Nanobody replacements against a lactococcin 972 family bacteriocin

The target was a lactococcin 972 family bacteriocin from Cellulomonas: MHSRRTITTLTLSAALALGGLTAATPAQAYDYLHDGVRIRSEPYTYAGVVGAGYPGQGAERLGLRQGSTYSYSNQWGTGTSSLWARNRNLVTGAVGWSGSFLIS

The starting nanobody, numbered sequentially along the chain, was: QVKLEESGGGLVQAGRSLRLSCAASEHFSSFSRIGWFRQAPGKERESVAVIKVSDGETSYADSVKGRFTISRDNAKKTLYLQMNSLKPEDTAVYYCAALTPGIGGQTSWGQGTQVTVSS

Computed backbone of the complex, before any changes:
Amino acid sequence: MHSRRTITTLTLSAALALGGLTAATPAQAYDYLHDGVRIRSEPYTYAGVVGAGYPGQGAERLGLRQGSTYSYSNQWGTGTSSLWARNRNLVTGAVGWSGSFLIS
Amino acid sequence: QVKLEESGGGLVQAGRSLRLSCAASEHFSSFSRIGWFRQAPGKERESVAVIKVSDGETSYADSVKGRFTISRDNAKKTLYLQMNSLKPEDTAVYYCAALTPGIGGQTSWGQGTQVTVSS
């Protein structure tokens, strides 16, 4: 299992809290805009949930893809979109698809 | 520290137009989102128009769709809100806001500019 290596390697998700491990973040780190942003196996609202994201955990953006239409509502707006972001949760390691408008 | 300064507000008759400007202290590539919010007396602040910087997609409040247009000039570090067909309901303090990217990113706010629409 990779838990020890993951802890050492992923400390950047809480870099301020961990006291300054080398700040070699992904080229552009993002974050989840609300509690419980679903991370799905496919860019579809009916796809299985493989994880969740919470503000402060960090999201590495891995790609964009059109998928099914989802609704979003957060402090930065309300509406619908079909644009999805493949992302990695920097705390849990979960990889999957979330609505792009749900990630900063 | 990110600084945002709004201008262009004022008193205007219903049916007329105004254009708001927001000068930013940093290039817009430093933000994940930039946009306009407003707060009318006795109401909570609401988003009006927002740009997602990474892909340029925009979002508008339903109450302003078709009347307001958000735009930006990256070279001038200036964000705009074109407000057409103004209504008394648009009376509010308008704020420019920018979201810093990254884990635990923070929102920076301008001081606000008053827009008053008389009937």

All structures and binding effects here were predicted by computation, and none was measured experimentally.

The first candidate gave the binder aspartate in place of Lys52 and valine in place of Gly102. The lysine, in CDR2, lay near the target's similarly charged Arg61, while the glycine, in CDR3, hydrogen-bonded backbone to backbone with the target's Ala29. The modelled interface was essentially unchanged, so the starting design remained the reference. Aspartate rested against the target's Phe101, and valine kept the backbone bond. Any relief from charge repulsion may have been offset by a cost of the valine.

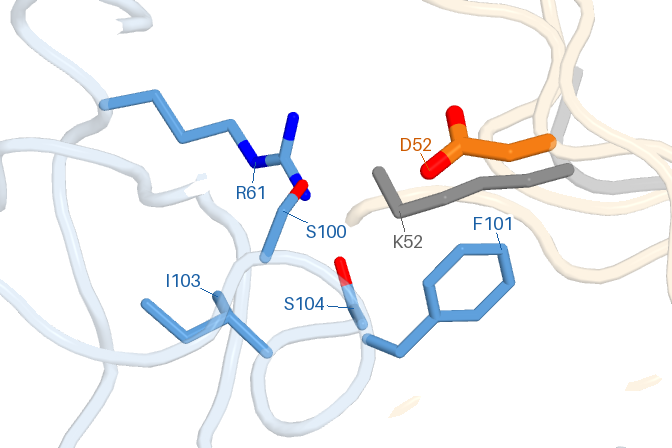
Aspartate in place of Lys52, with the old side chain gray, the new one orange and target residues, including Arg61 and Phe101, blue. These views use one predicted model apiece and draw its polar contacts as dashes; the text goes by what most predictions agree on, which may be fewer bonds.

Next came leucine alone in place of Lys52, the positive neighbor of the target's Arg61. This was expected to enhance affinity greatly, and the candidate became the reference. Leucine packed against the target's Phe101, and the binder's framework Ser47 gained a hydrogen bond to the backbone of the target's Trp76. A hydrophobic side chain probably suited the aromatic ring while also removing a repulsion.

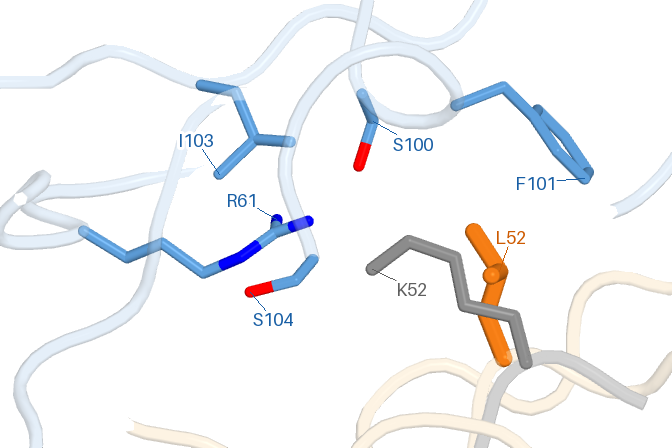
Leucine in place of Lys52, with the target's Arg61, Ser100 and Phe101.

Glutamate was then tried in place of Leu99, a CDR3 residue lying against the target's Trp76 and Ser104. The modelled interface deteriorated sharply. Glutamate still reached the tryptophan but lost the serine, and in this setting a carboxylate may have been a poor substitute for nonpolar cover beside the ring.

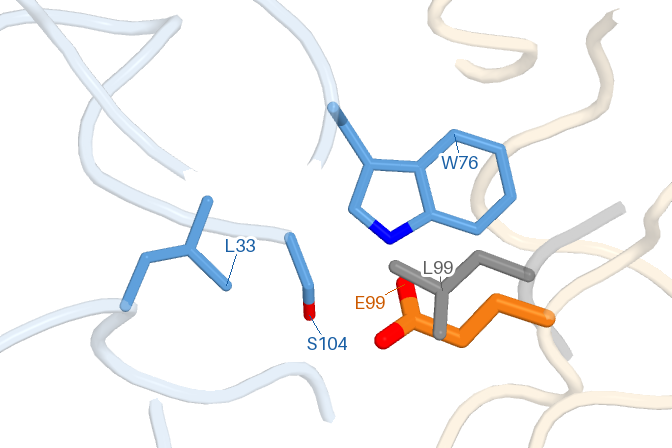
Glutamate in place of Leu99, with the target's Leu33, Trp76 and Ser104.

Another candidate combined valine in place of Leu52, which touched the target's Phe101, with alanine in place of Gly102, the backbone partner of the target's Ala29. The pair was expected to reduce affinity. Both contacts survived, but the binder's Ser47 lost its bond to the target's Trp76. Valine's shorter reach or alanine's added methyl group could have been responsible.

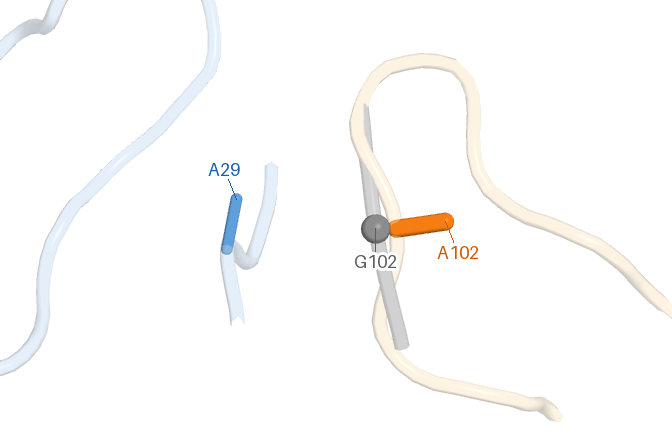
Alanine in place of Gly102, with the target's Ala29.

In CDR1, histidine went in place of Arg33, which packed on the target's Trp76 and hydrogen-bonded to the backbone of the target's Ile103, though it also lay near the positive Arg61. The modelled interface deteriorated. Histidine touched the target's Trp76 and Ser104 but made no backbone bond, suggesting that arginine's reach was worth the nearby like charge.

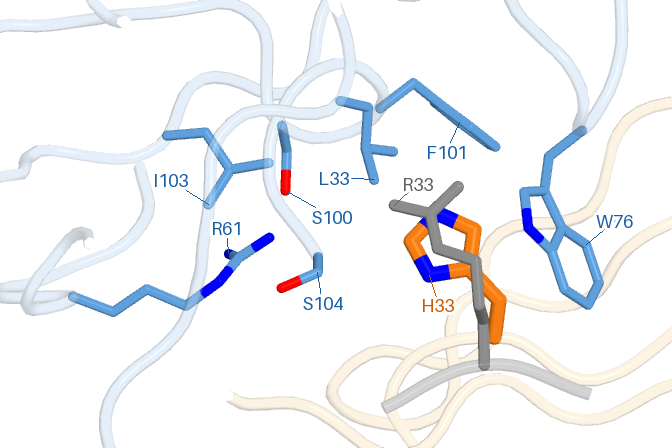
Histidine in place of Arg33, with the target's Arg61, Trp76, Ile103 and Ser104.

Valine in place of Arg33 probed the same contacts with the target's Trp76 and Ile103. It was expected to reduce affinity severely. Only the tryptophan contact remained, presumably because a short hydrocarbon side chain could neither reach nor hydrogen-bond to the target's backbone.

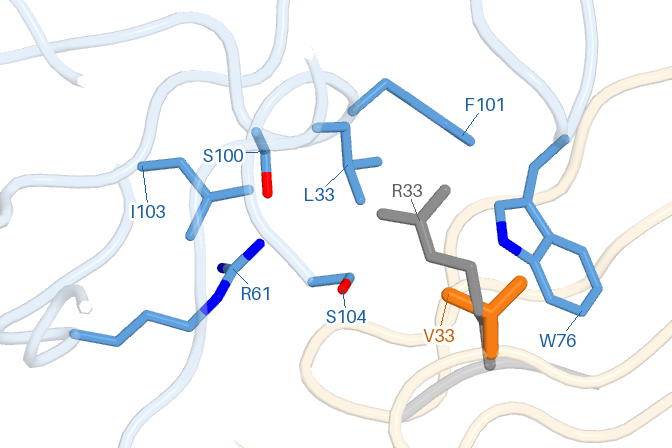
Valine in place of Arg33, with the target's Trp76, Phe101 and Ile103.

Lysine in place of Arg33 was then paired with arginine in place of the binder's Ile103. The old arginine bridged the target's Trp76 and Ile103, and the CDR3 isoleucine lay over the target's Gly56 and Gly58. Together they made the modelled interface deteriorate. Lysine kept both of those contacts, while the new arginine bonded to the backbone of the target's Gln57 and touched Gly58 and Leu90. The contacts offered no clear explanation for the loss.

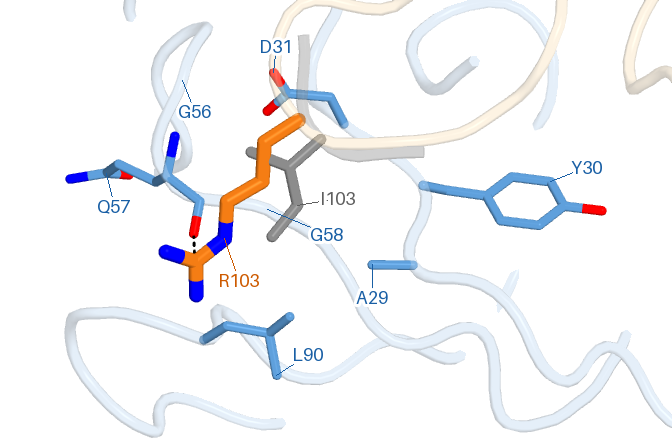
Arginine in place of the binder's Ile103, with the target's Gly56, Gln57, Gly58 and Leu90.

The next candidate had isoleucine in place of Glu57 and glycine in place of Thr107. The CDR2 glutamate lay against the target's Leu83 and Phe101, and the CDR3 threonine against its Trp76. A large deterioration of the modelled interface followed. Isoleucine retained only Leu83, and glycine hardly reached the tryptophan. The binder's Ser47 and Val50 also lost their contacts with that residue, although its Trp109 gained one. Disturbed packing around the target's aromatic rings was a plausible cause, with neither replacement singled out.

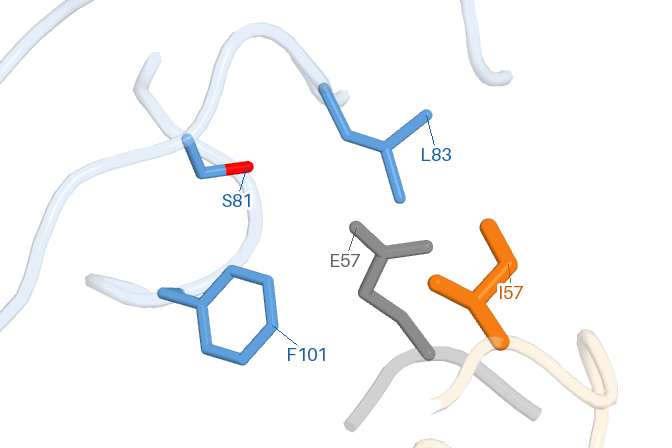
Isoleucine in place of Glu57, with the target's Ser81, Leu83 and Phe101.

Proline was put in place of Gly105, a CDR3 residue with no consistent target contact. The modelled interface improved, and this candidate, which also carried Leu52, became the reference. Proline packed against the target's Asp31 and Ser104, and the binder's Ile103 gained a contact with the target's Ala29. The ring probably supplied contact surface while stiffening the loop in a suitable shape.

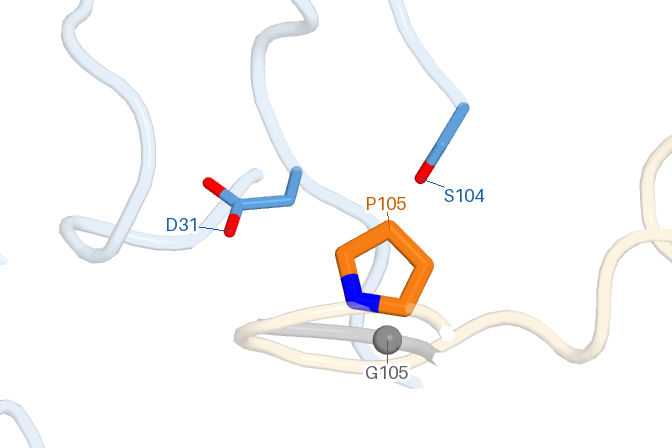
Proline in place of Gly105, with the target's Asp31 and Ser104.

Glutamate then went in place of both Asp55 and Leu99. The CDR2 aspartate touched the target's Leu64 and Leu83 and hydrogen-bonded to its Ser100, while the leucine touched its Trp76 and Ser104. Predicted affinity stayed about level, and the reference stood. Glu55 exchanged the serine bond for a salt bridge with the target's Arg61, and Glu99 again lost Ser104. Since Glu99 alone had been costly in an earlier reference, the salt bridge may have compensated for it.

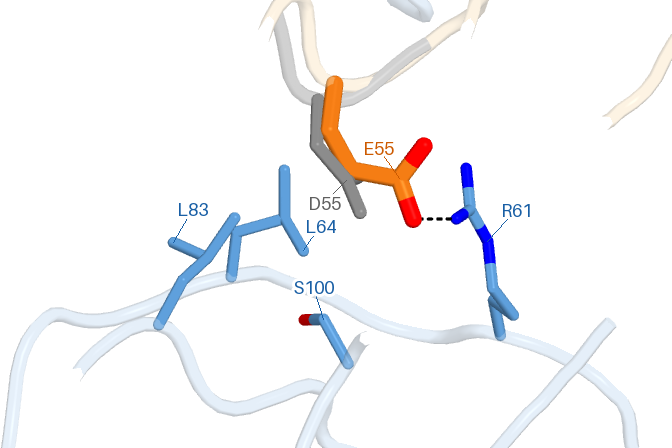
Glutamate in place of Asp55, with the target's Arg61, Leu64, Leu83 and Ser100.

Lysine in place of Arg33 was now tried alone, at the position linking the target's Trp76 and Ile103 backbone. It was expected to reduce affinity. Lysine preserved both contacts and added one with the target's Phe101, so lost contacts could not explain the result. Arginine's broad, flat guanidinium group may have fitted better than a compact amine.

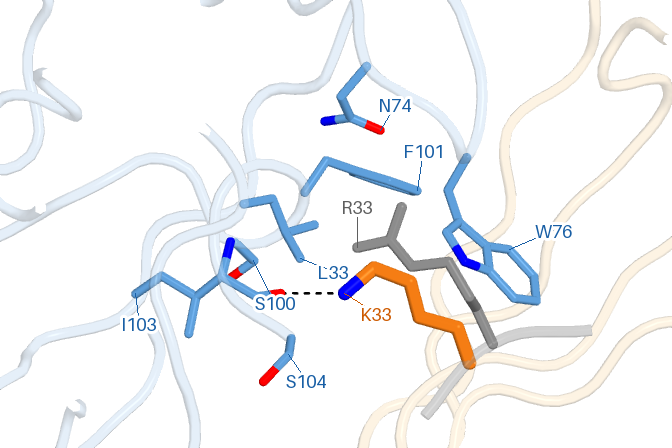
Lysine in place of Arg33, with the target's Trp76, Phe101 and Ile103.

Arginine in place of the binder's Ile103 was also tested alone, where isoleucine covered the target's Ala29, Gly56 and Gly58. The modelled interface deteriorated. Arginine kept the glycines and reached the target's Gln57 and Leu90, but gave up Ala29, and the binder's Pro101 stopped packing on the target's Gln28. A compact hydrophobic residue apparently suited this patch better than a long, charged one.

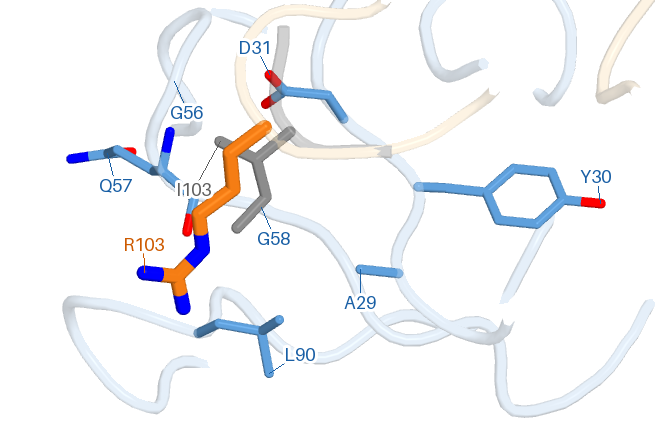
Arginine in place of the binder's Ile103, with the target's Ala29, Gly56, Gln57, Gly58 and Leu90.

Histidine followed in place of Asp55, which touched the target's Leu64 and Leu83 and bonded to its Ser100. The replacement was expected to reduce affinity. Histidine kept the leucine contacts but lost the hydrogen bond, without the salt bridge that glutamate had formed. An acid probably suited a site so close to the target's Arg61.

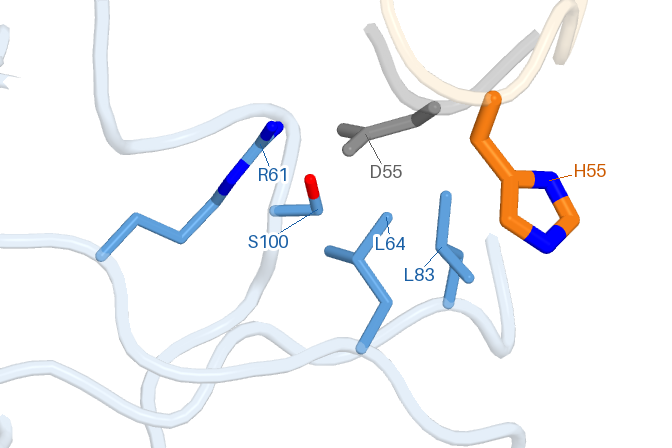
Histidine in place of Asp55, with the target's Arg61, Leu64, Leu83 and Ser100.

Back in CDR3, tyrosine went in place of Gly102, whose backbone bonded to the target's Ala29. The modelled interface deteriorated markedly. That bond disappeared, and tyrosine only grazed the target's Ala29 and Asp31. Alanine and valine had both preserved the bond, so the large ring was probably too bulky for the close approach of the backbones.

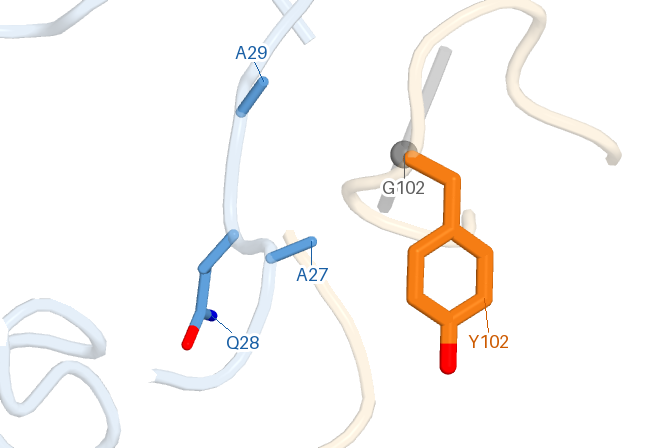
Tyrosine in place of Gly102, with the target's Ala27, Gln28 and Ala29.

One candidate brought phenylalanine in place of Ser59 and tyrosine in place of Thr107. The CDR2 serine hydrogen-bonded to the target's Tyr72 and touched its Phe101, while the threonine by now only brushed its Trp76. The combination was expected to reduce affinity greatly. Phenylalanine packed on the target's Tyr72 and Phe101, and tyrosine on its Gln75 and Trp76, but the hydrogen bond was gone and the binder's Leu52 lost touch with the target's Ser100. The missing bond or crowding by either ring could have outweighed the added packing.

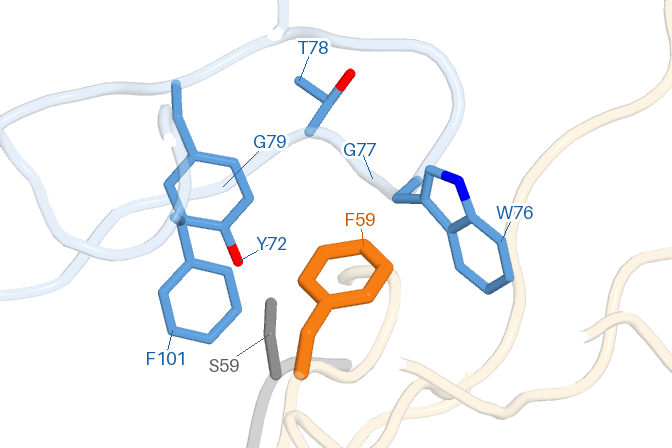
Phenylalanine in place of Ser59, with the target's Tyr72, Trp76 and Phe101.

Serine was tried in place of Gly35, a CDR1 residue in marginal contact with the target's Trp76. The modelled interface deteriorated. Serine made no firmer contact, and the binder's Val50 lost its packing on the tryptophan. Even a small side chain may have taken space that the ring needed.

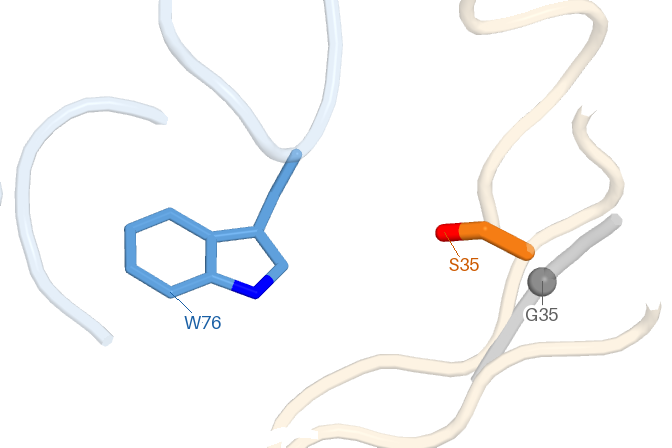
Serine in place of Gly35, with the target's Trp76.

Valine in place of Arg33 returned in the reference containing Pro105, where arginine still held the target's Trp76 and Ile103 backbone. Affinity was expected to be greatly reduced. The complex had no reliably predicted arrangement, so new contacts could not be described, but the outcome agreed with a need for arginine's length and hydrogen bonding.

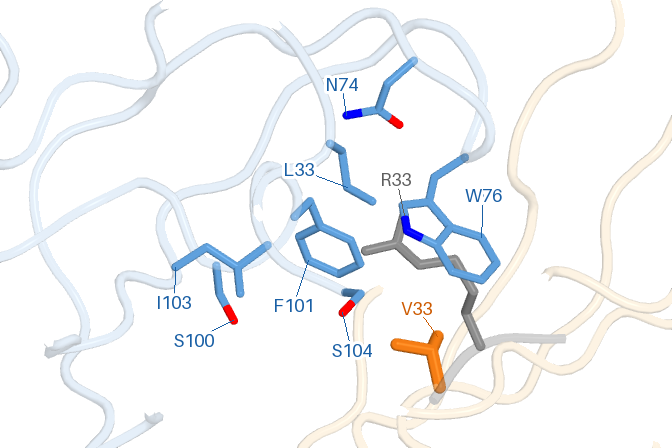
Valine in place of Arg33, with the target's Trp76, Phe101 and Ile103.

Glycine in place of Ser30 was combined with glutamate in place of Asp55. The CDR1 serine had no lasting target contact, and the aspartate touched the target's Leu64, Leu83 and Ser100. This pair was expected to enhance affinity and became the reference. Glutamate kept both leucines and formed the salt bridge with the target's Arg61, while the binder's Arg33 gained packing and a backbone bond with the target's Phe101. The longer acid's reach was a likely explanation, although glycine, which made no steady contact, could have helped through loop shape.

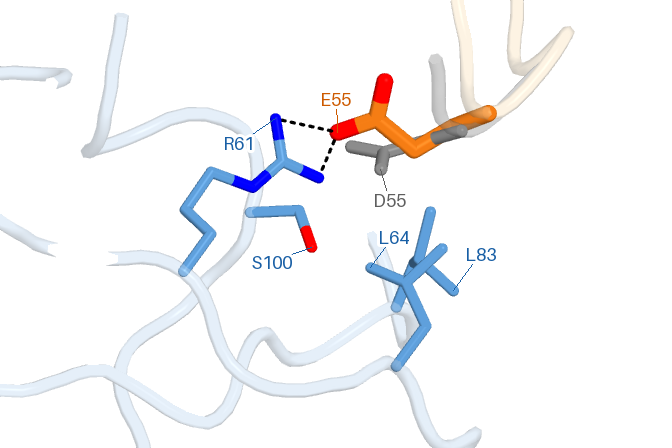
Glutamate in place of Asp55, with the target's Arg61, Leu64, Leu83 and Ser100.

Isoleucine went in place of Leu99, which lay against the target's Trp76 and Ser104. The modelled interface deteriorated. Like glutamate, isoleucine kept only the tryptophan, and the binder's Pro101 also lost contact with the target's Tyr30. Because the two isomers are similarly hydrophobic, the position of the branch probably mattered.

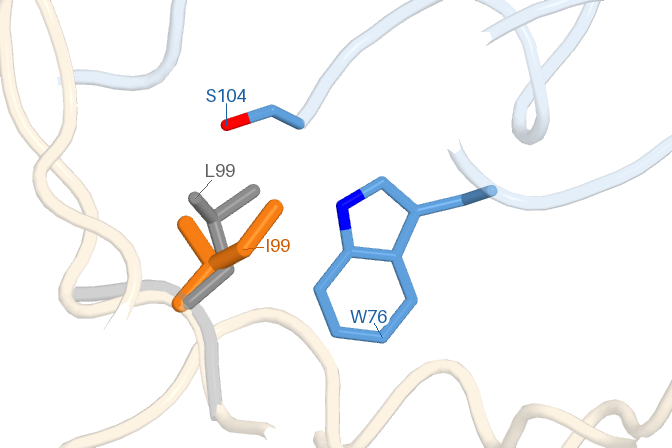
Isoleucine in place of Leu99, with the target's Trp76 and Ser104 and the earlier binder overlaid on the new pose.

The best design overall carried Gly30, Leu52, Glu55 and Pro105. Its interface was predicted with confidence and was greatly improved over that of the starting nanobody.

Its sequence was: QVKLEESGGGLVQAGRSLRLSCAASEHFSGFSRIGWFRQAPGKERESVAVILVSEGETSYADSVKGRFTISRDNAKKTLYLQMNSLKPEDTAVYYCAALTPGIGPQTSWGQGTQVTVSS

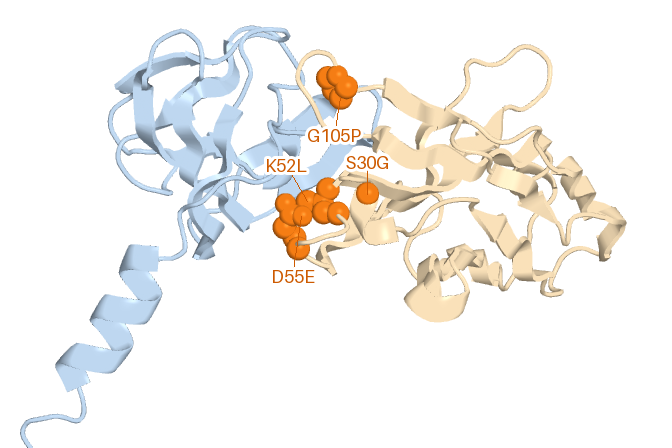
The whole final complex, with the target pale blue, the binder pale orange and the side chains that differ from the start as orange spheres.

The predictions favored a binder that enclosed the target's Trp76 with Arg33, Phe37, Ser47, Val50, Ala97 and Leu99, leaving glycine at position 35. Arginine at 33, which also bonded to the target's backbone, outperformed lysine, histidine and valine, and leucine was preferred at 99. Around the target's Phe101, they favored hydrophobic leucine at binder position 52, with Glu57 and the hydrogen-bonding Ser59 retained, although those two were only changed alongside Thr107. Position 55 suited an acid, with glutamate reaching the target's Arg61.

In CDR3, the predictions favored backbone hydrogen bonds from Pro101, Gly102 and Gly104 to the target's Gln28, Ala29 and Asp31, with compact isoleucine at 103 and proline at 105. They argued against lysine at 52, histidine at 55, a bulky ring at 102 and arginine at 103, and against assuming that a similar side chain or an added contact would improve the fit.